User: The target is an Activator of Hsp90 ATPase homologue 1/2-like C-terminal domain-containing protein from Actinomycetota.

Target sequence: MTTSTLPTLRGTATVALPLARAFAFFTDSFGSWWPAAYHIGSAEMADAVVEPRVGGRWYERGVDGSECDWGRVLAWEPPHRLLLTWQINGHWQFDPDPRRASEIEIRFTAYTPEQTTVTLEHRHLDRLVDGRAIHDTIAERGGGWSTLLELFRRTAESAS

Starting nanobody: QVQLVESGGGLVQAGGSLRLSCAASGITISRSYMGWYRQAPGKERELVAGINAGSGSTYYADSVKGRFTISRDNAKNTVYLQMNSLKPEDTAVYYCAARGFGILAAKYWGQGTQVTVSS

Predicted complex (target, then binder):
Amino acid sequence: MTTSTLPTLRGTATVALPLARAFAFFTDSFGSWWPAAYHIGSAEMADAVVEPRVGGRWYERGVDGSECDWGRVLAWEPPHRLLLTWQINGHWQFDPDPRRASEIEIRFTAYTPEQTTVTLEHRHLDRLVDGRAIHDTIAERGGGWSTLLELFRRTAESAS
Amino acid sequence: QVQLVESGGGLVQAGGSLRLSCAASGITISRSYMGWYRQAPGKERELVAGINAGSGSTYYADSVKGRFTISRDNAKNTVYLQMNSLKPEDTAVYYCAARGFGILAAKYWGQGTQVTVSS
């Protein structure tokens, strides 16, 4: 039996940081490189956080102190791998049901001792309510995740 | 520059109807997620109806299902909210909102239009 699924969305960047520092900046400093305009909650975004543990939250905090969850940490394997759920559906609302969650895997691979390749795969968007609309919008615009990883790269290299 | 301009609000008796319009410029609504939010005094802004780009699939909050209908006219770049069987609890400022492409899309808001439902 064959099920219809949406293609995996991908991004990549190579950042001039050693492996462990690239992982740490991506995670510990998540809110420093994630664009504030790219948020889900109703209030302007003041911060975005990835909690450093399996079962941790991935969420934003608004300037009014409100919080809006984006997903959960499924795997926390420094310095090589982060697996998150993305639980924001095609109507831009958090869906707490993990059976309807898409998944984002970020891998960190040493390219040289001073450079790290970061790869991102966003999978299972078809699990989200109306996830094809999100998938096709990201794919049509041609660089949602690669554009974000380029911002990560520039921010990380400027901070070092 | 993105602008969203709501109109069609007003005072109406319970059981009545209103049609809200949201005229968009600087963004193409057929390629955007479009939504109607409302905010009553002292409450958080809530999504009451939404319509996806592409598929055109719709969402309705449970409190308005069967009474409200979101639609769009791509040629006029305008989104509508037909509000039937209005209740005093529907009293709020209604905001049109848009998100451009992708999960990275910036959110844009209109200035809002007041809807008041008298008992």

All structures and binding outcomes here are computed predictions, not measurements.

Numbered sequentially, the binder has N52 in CDR2, hydrogen-bonding to target H91 and D130 and resting against A133. Does the N52→S mutant bind better or worse?

Reply: Neither; predicted binding is about the same. S52 makes no steady contact, and binder I103 loses target W145, so the asparagine's hydrogen bonds appear dispensable. The starting design stays.

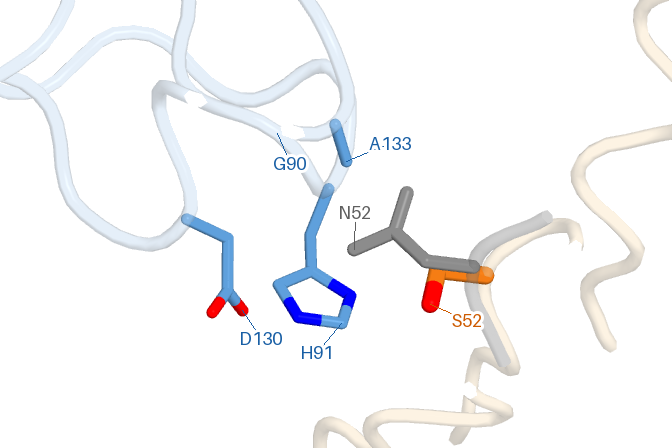
N52→S near target G90, H91, D130 and A133, with the old side chain gray, the new one orange and target residues blue. Only one of the repeated predictions is pictured each time, with dashes for its possible hydrogen bonds; only those that persist from model to model count as bonds in the text.

User: Binder F101 in CDR3 lies against target R141. What happens to binding with F101→L?

Reply: It is predicted to stay put. L101 only grazes target T137 and E140, suggesting that the aromatic ring adds little. The substitution is not kept.

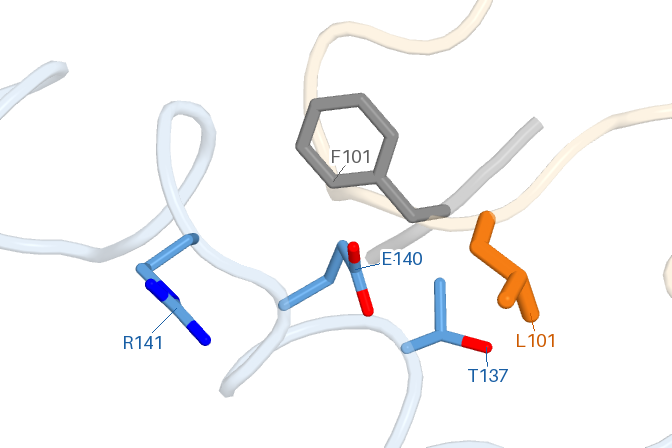
F101→L beside target T137, E140 and R141.

User: Binder Y59 in CDR2 contacts target H91 and Q93, hydrogen-bonding to the latter. Does Y59→E + F101→L enhance affinity?

Reply: No, predicted affinity is greatly diminished, and no reliable binding pose emerges. Since F101→L alone is neutral, the likely cause is trading the tyrosine ring for a charged carboxylate.

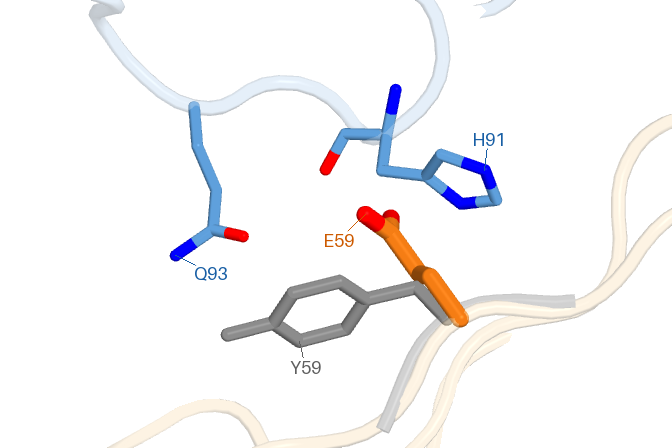
Y59→E laid onto the earlier design's pose, with target H91 and Q93.

User: Binder G50 in CDR2 just brushes target H91. Is binding better after G50→Y + Y59→F, or not?

Reply: It is predicted to be far worse, with no dependable placement on the target. A bulky residue 50 may crowd target H91, while phenylalanine lacks the tyrosine's hydroxyl. Either could be responsible.

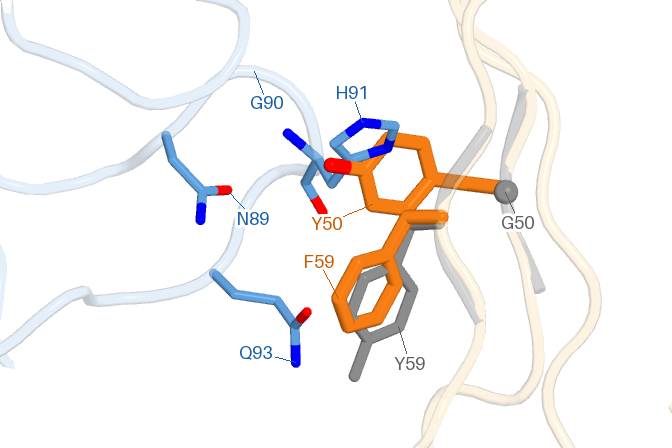
G50→Y + Y59→F laid onto the earlier design's pose, with target N89, G90, H91 and Q93.

User: Binder L104 in CDR3 nestles against target W34, Y38 and L148, while binder N52 bonds to target H91 and D130. Should N52→E + L104→I go into affinity maturation?

Reply: No; it seems to undermine predicted binding severely, leaving the pose uncertain. Glutamate might repel target D130, or isoleucine's branch near the backbone might fit poorly among the aromatics.

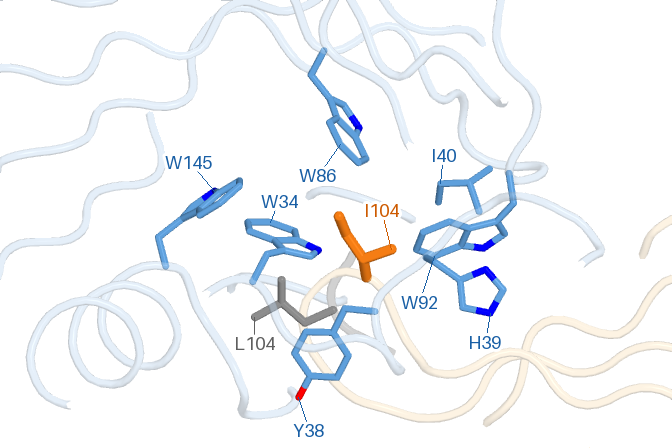
L104→I among target residues including W34, Y38, W86 and W92.

User: In binder CDR3, R99 hydrogen-bonds to the backbone of target H39 and I40 and leans on W92; binder A106 skims target A37 and Y38. Is binding diminished with R99→V + A106→D?

Reply: Yes, sharply in the prediction, and no convincing complex forms. Valine cannot supply arginine's reach or hydrogen bonds, though the added aspartate may also hurt.

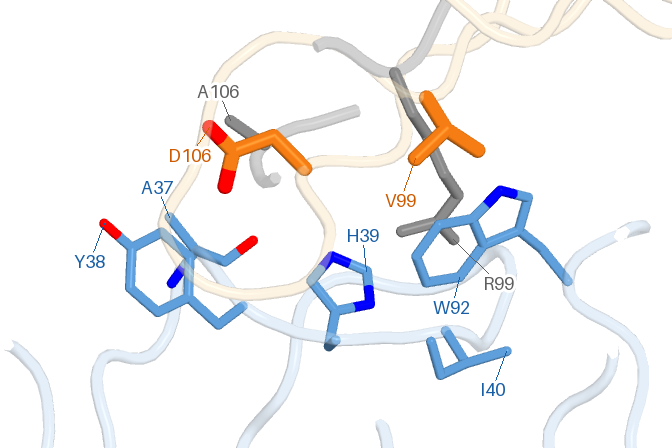
R99→V + A106→D with target A37, Y38, H39, I40 and W92.

User: Binder I103 in CDR3 touches target I138 and W145, and binder F101 meets target R141. I'm considering ordering F101→P + I103→F. Does it bind better or worse?

Reply: Better; predicted binding improves, making this the best design so far. F103 contacts target Y38, I138, G144, W145 and L148, while P101 hardly reaches E140. Binder framework residues R45 and W109 also gain target S42. The larger ring plausibly fills a hydrophobic pocket, although proline may help by stiffening the loop.

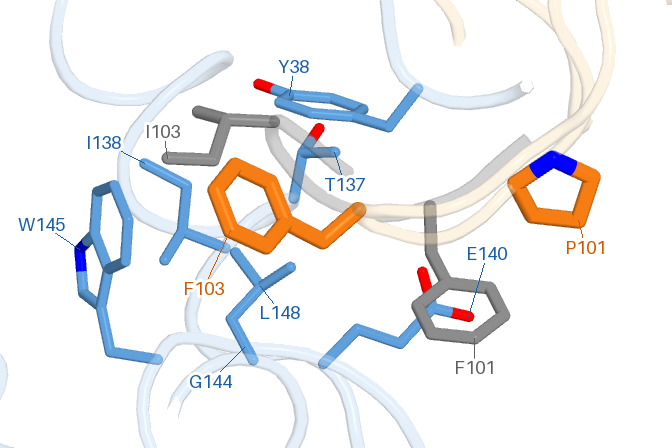
F101→P + I103→F with target residues including Y38, I138, E140, W145 and L148.

User: On that new design, binder S57 in CDR2 hydrogen-bonds to target D130, and binder Y59 rests on target H91. What happens with S57→N + Y59→K?

Reply: Binding is expected to fall steeply. N57 still bonds to D130 and K59 still meets H91, though binder N52 loses a hydrogen bond to the target G90 backbone. These contacts hardly explain so large a drop; perhaps flexible lysine replaces a flat ring poorly.

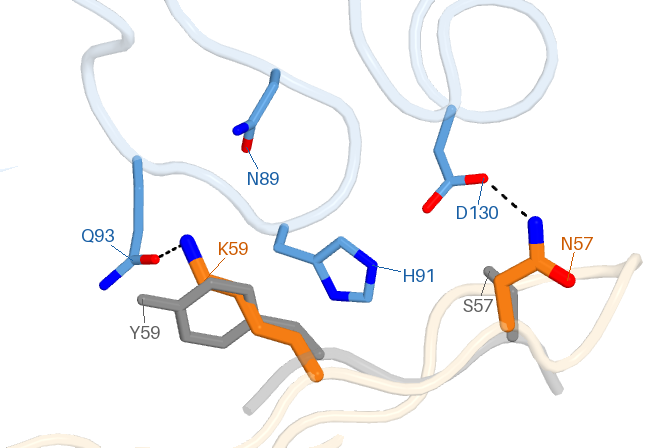
S57→N + Y59→K with target N89, H91, Q93 and D130.

User: In binder CDR3, the G102 backbone hydrogen-bonds to target E140, next to F103 in its pocket. Does G102→M + F103→L enhance affinity?

Reply: No, computed affinity is diminished. M102 lies against target R141, and L103 retains only I138 and W145. Binder L104 loses target L148, while binder N52 gains a bond to target H91. Poorer pocket filling or the loss of glycine's flexibility could explain the decline.

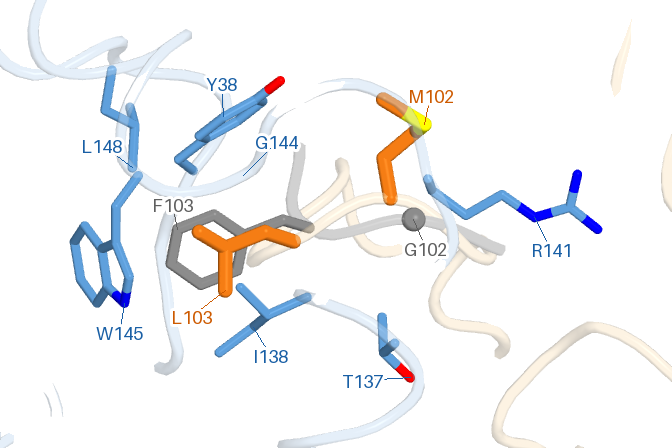
G102→M + F103→L with target residues including Y38, I138, R141 and W145.

User: Binder Y59 touches target H91, and binder L104 now touches target Y38 and L148. Is binding better after Y59→E + L104→N?

Reply: No, it is modelled as much worse, without a trustworthy pose. Y59→E is already suspect, and a polar amide probably suits the hydrophobic surroundings of position 104 badly.

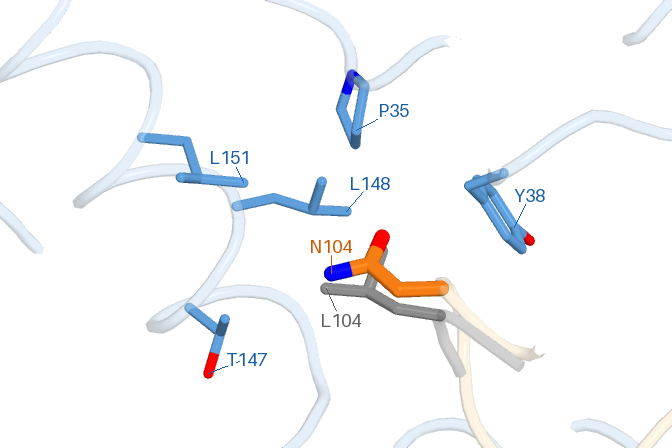
L104→N laid onto the earlier design's pose, near target residues including Y38, L148 and L151.

User: Binder T58 in CDR2 only grazes target H91. Should T58→N go into affinity maturation?

Reply: It is optional; predicted binding seems unaffected. N58 stays just as marginal, suggesting a peripheral side chain, although the binder S57 backbone gains a hydrogen bond to target H91. T58 is retained.

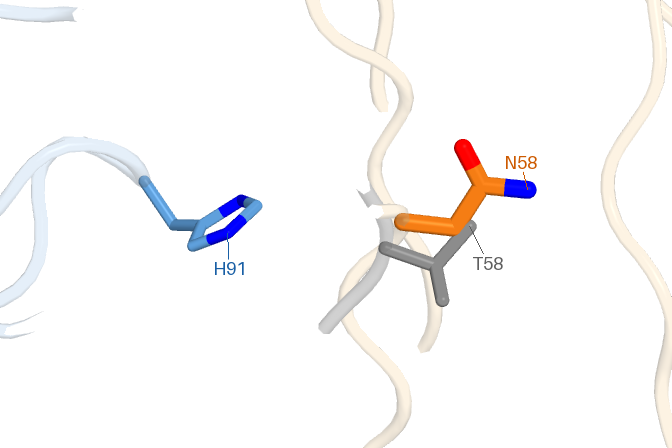
T58→N beside target H91.

User: Binder G50 brushes target H91, and binder S57 bonds to target D130. Is binding diminished with G50→K + S57→D?

Reply: Yes, predicted binding is greatly diminished, and the binder cannot be placed with confidence. Lysine may be too large for position 50, and aspartate may repel target D130; the two effects are not separated.

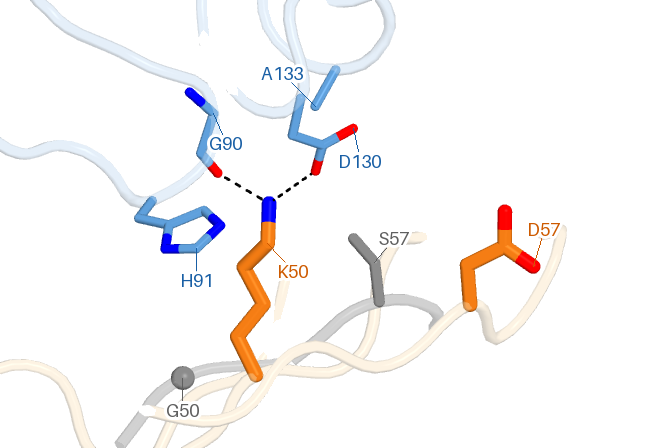
G50→K + S57→D with target G90, H91, D130 and A133.

User: Binder R99 now bonds to the target H39 backbone and lies against W92. Does R99→S alone bind better or worse?

Reply: Far worse; predicted binding drops and no credible pose remains. This mutant isolates the arginine's importance. Serine is probably too short to reach that backbone or cover the tryptophan.

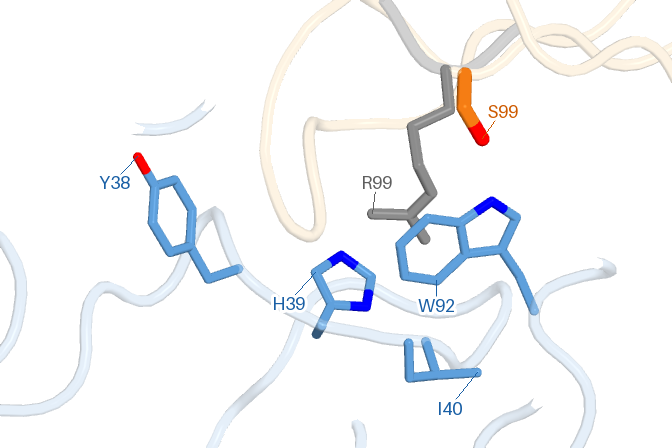
R99→S with target Y38, H39, I40 and W92.

User: Binder P101 scarcely meets target E140. What happens with P101→G?

Reply: Predicted binding stays put, so P101 remains. G101 only skims target T137 and R141. Because flexible glycine does as well as proline, the earlier gain probably owes more to F103.

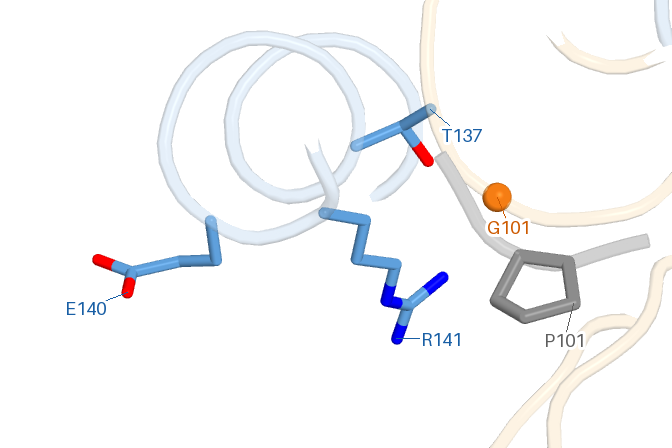
P101→G near target T137, E140 and R141.

User: Binder N52 currently hydrogen-bonds to the target G90 backbone. Does N52→T enhance affinity over the best design so far?

Reply: Yes, predicted affinity is enhanced, and T52 is carried forward. It sits against target A133, perhaps through the methyl group that serine lacks. However, binder R45, L104 and K107 lose contacts with target S42, L148 and I40, respectively, so the contacts do not fully explain the gain.

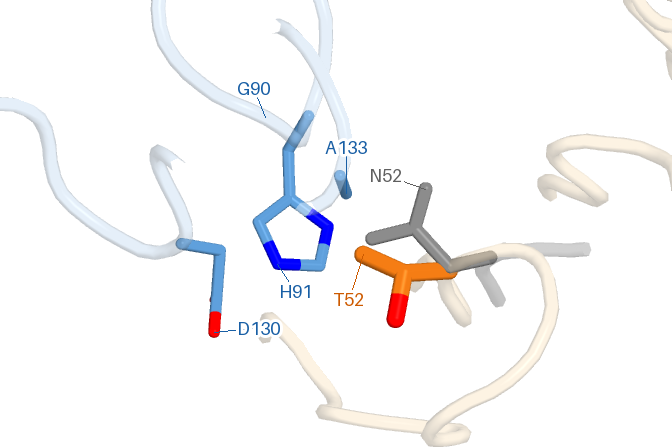
N52→T with target G90, H91, D130 and A133.

User: Binder L104 now rests on just target Y38, and binder A106 has no steady partner. Is binding better after L104→M + A106→P?

Reply: Better, yes, by prediction, and both substitutions are kept. M104 reaches target W34, Y38, H39, I40, W70, W86 and W92, while P106 lightly touches A37. Unbranched, flexible methionine may slip deeper into this aromatic pocket, and proline may shape the loop to help it.

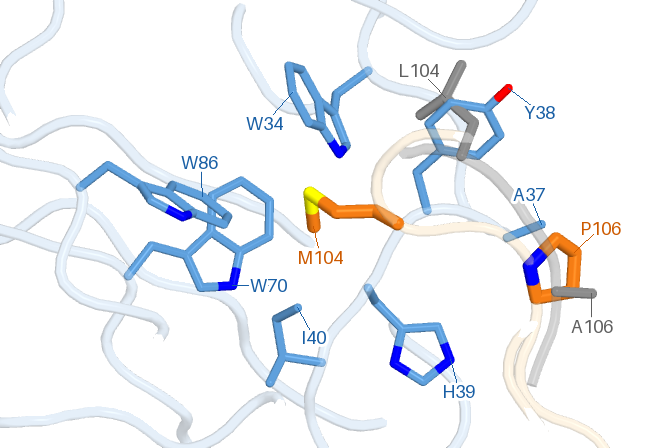
L104→M + A106→P, with the old binder laid onto the new pose, near target residues including W34, A37, Y38, W70 and W86.

User: Given that binder P106 only grazes target A37, should P106→L go into affinity maturation?

Reply: No; it seems to weaken predicted binding. L106 finds no steady contact. So little contact is lost that proline's value probably lies in restraining CDR3.

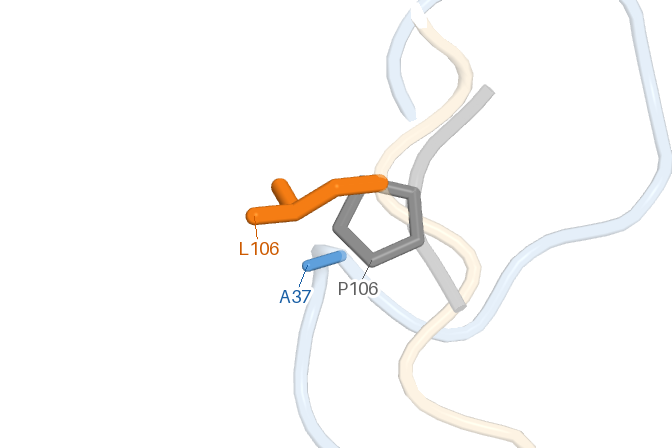
P106→L beside target A37.

User: Binder T58 brushes target H91, and binder Y59 lies against target H91 and Q93. Is binding diminished with T58→Y + Y59→S?

Reply: Yes, modelled binding falls a long way. Y58 remains peripheral, while S59 keeps H91 but loses Q93. Losing the ring at 59 is the likelier cause, though added bulk at 58 could contribute.

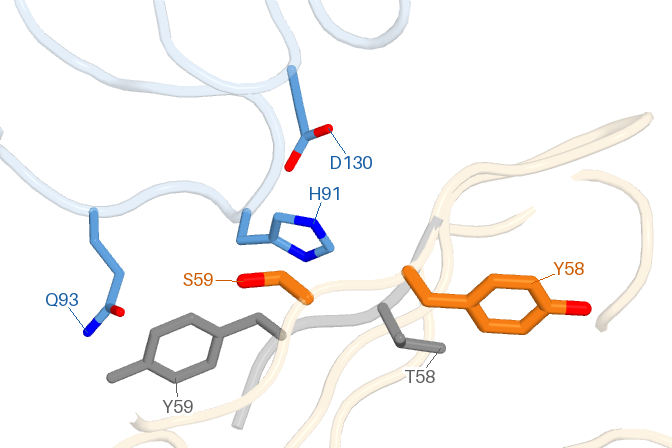
T58→Y + Y59→S with target H91, Q93 and D130.

User: Which design is best overall, and what does this target want from a binder?

Reply: The best carries N52→T + F101→P + I103→F + L104→M + A106→P. It is predicted to bind far better than the start, with moderate confidence in its interface.

Final sequence: QVQLVESGGGLVQAGGSLRLSCAASGITISRSYMGWYRQAPGKERELVAGITAGSGSTYYADSVKGRFTISRDNAKNTVYLQMNSLKPEDTAVYYCAARGPGFMAPKYWGQGTQVTVSS

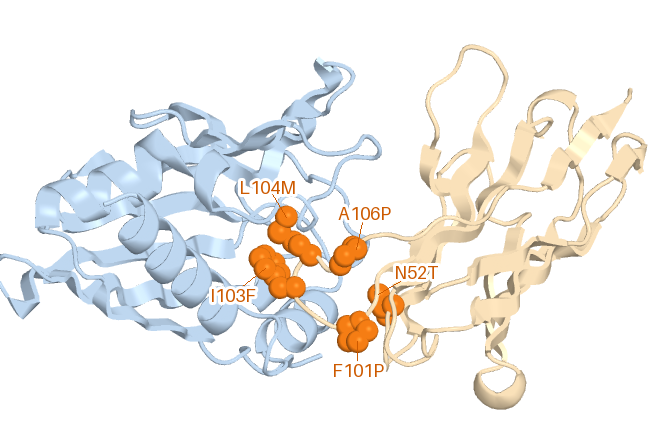
The whole final complex, with the target pale blue, the binder pale orange and side chains that differ from the start as orange spheres.

The predictions favor a CDR3 that fills the target's aromatic, hydrophobic pocket. Binder F103 sets a large ring against target W86, I138, W145 and L148, with a backbone hydrogen bond to G143. Binder M104 extends a flexible chain among the target's tryptophans, and proline at 106 appears to support the loop. Position 99 favors a long hydrogen-bond donor, arginine, reaching the target H39 backbone and W92.

Around target H91, W92 and Q93, the favored design keeps the tyrosines Y33 and Y59 and framework L47. Its small T52 and S57 meet target A133 and D130, and its R31 forms a salt bridge with target E140. Binder positions 31, 33 and 47 are never varied, so their preferences remain open, while position 101 tolerates several side chains.

The predictions argue against shortening binder R99 or replacing P106 with leucine. Less certainly, because the evidence comes from paired substitutions, they also disfavor replacing Y59, adding bulk at 50, placing acids near target D130, and making position 104 polar.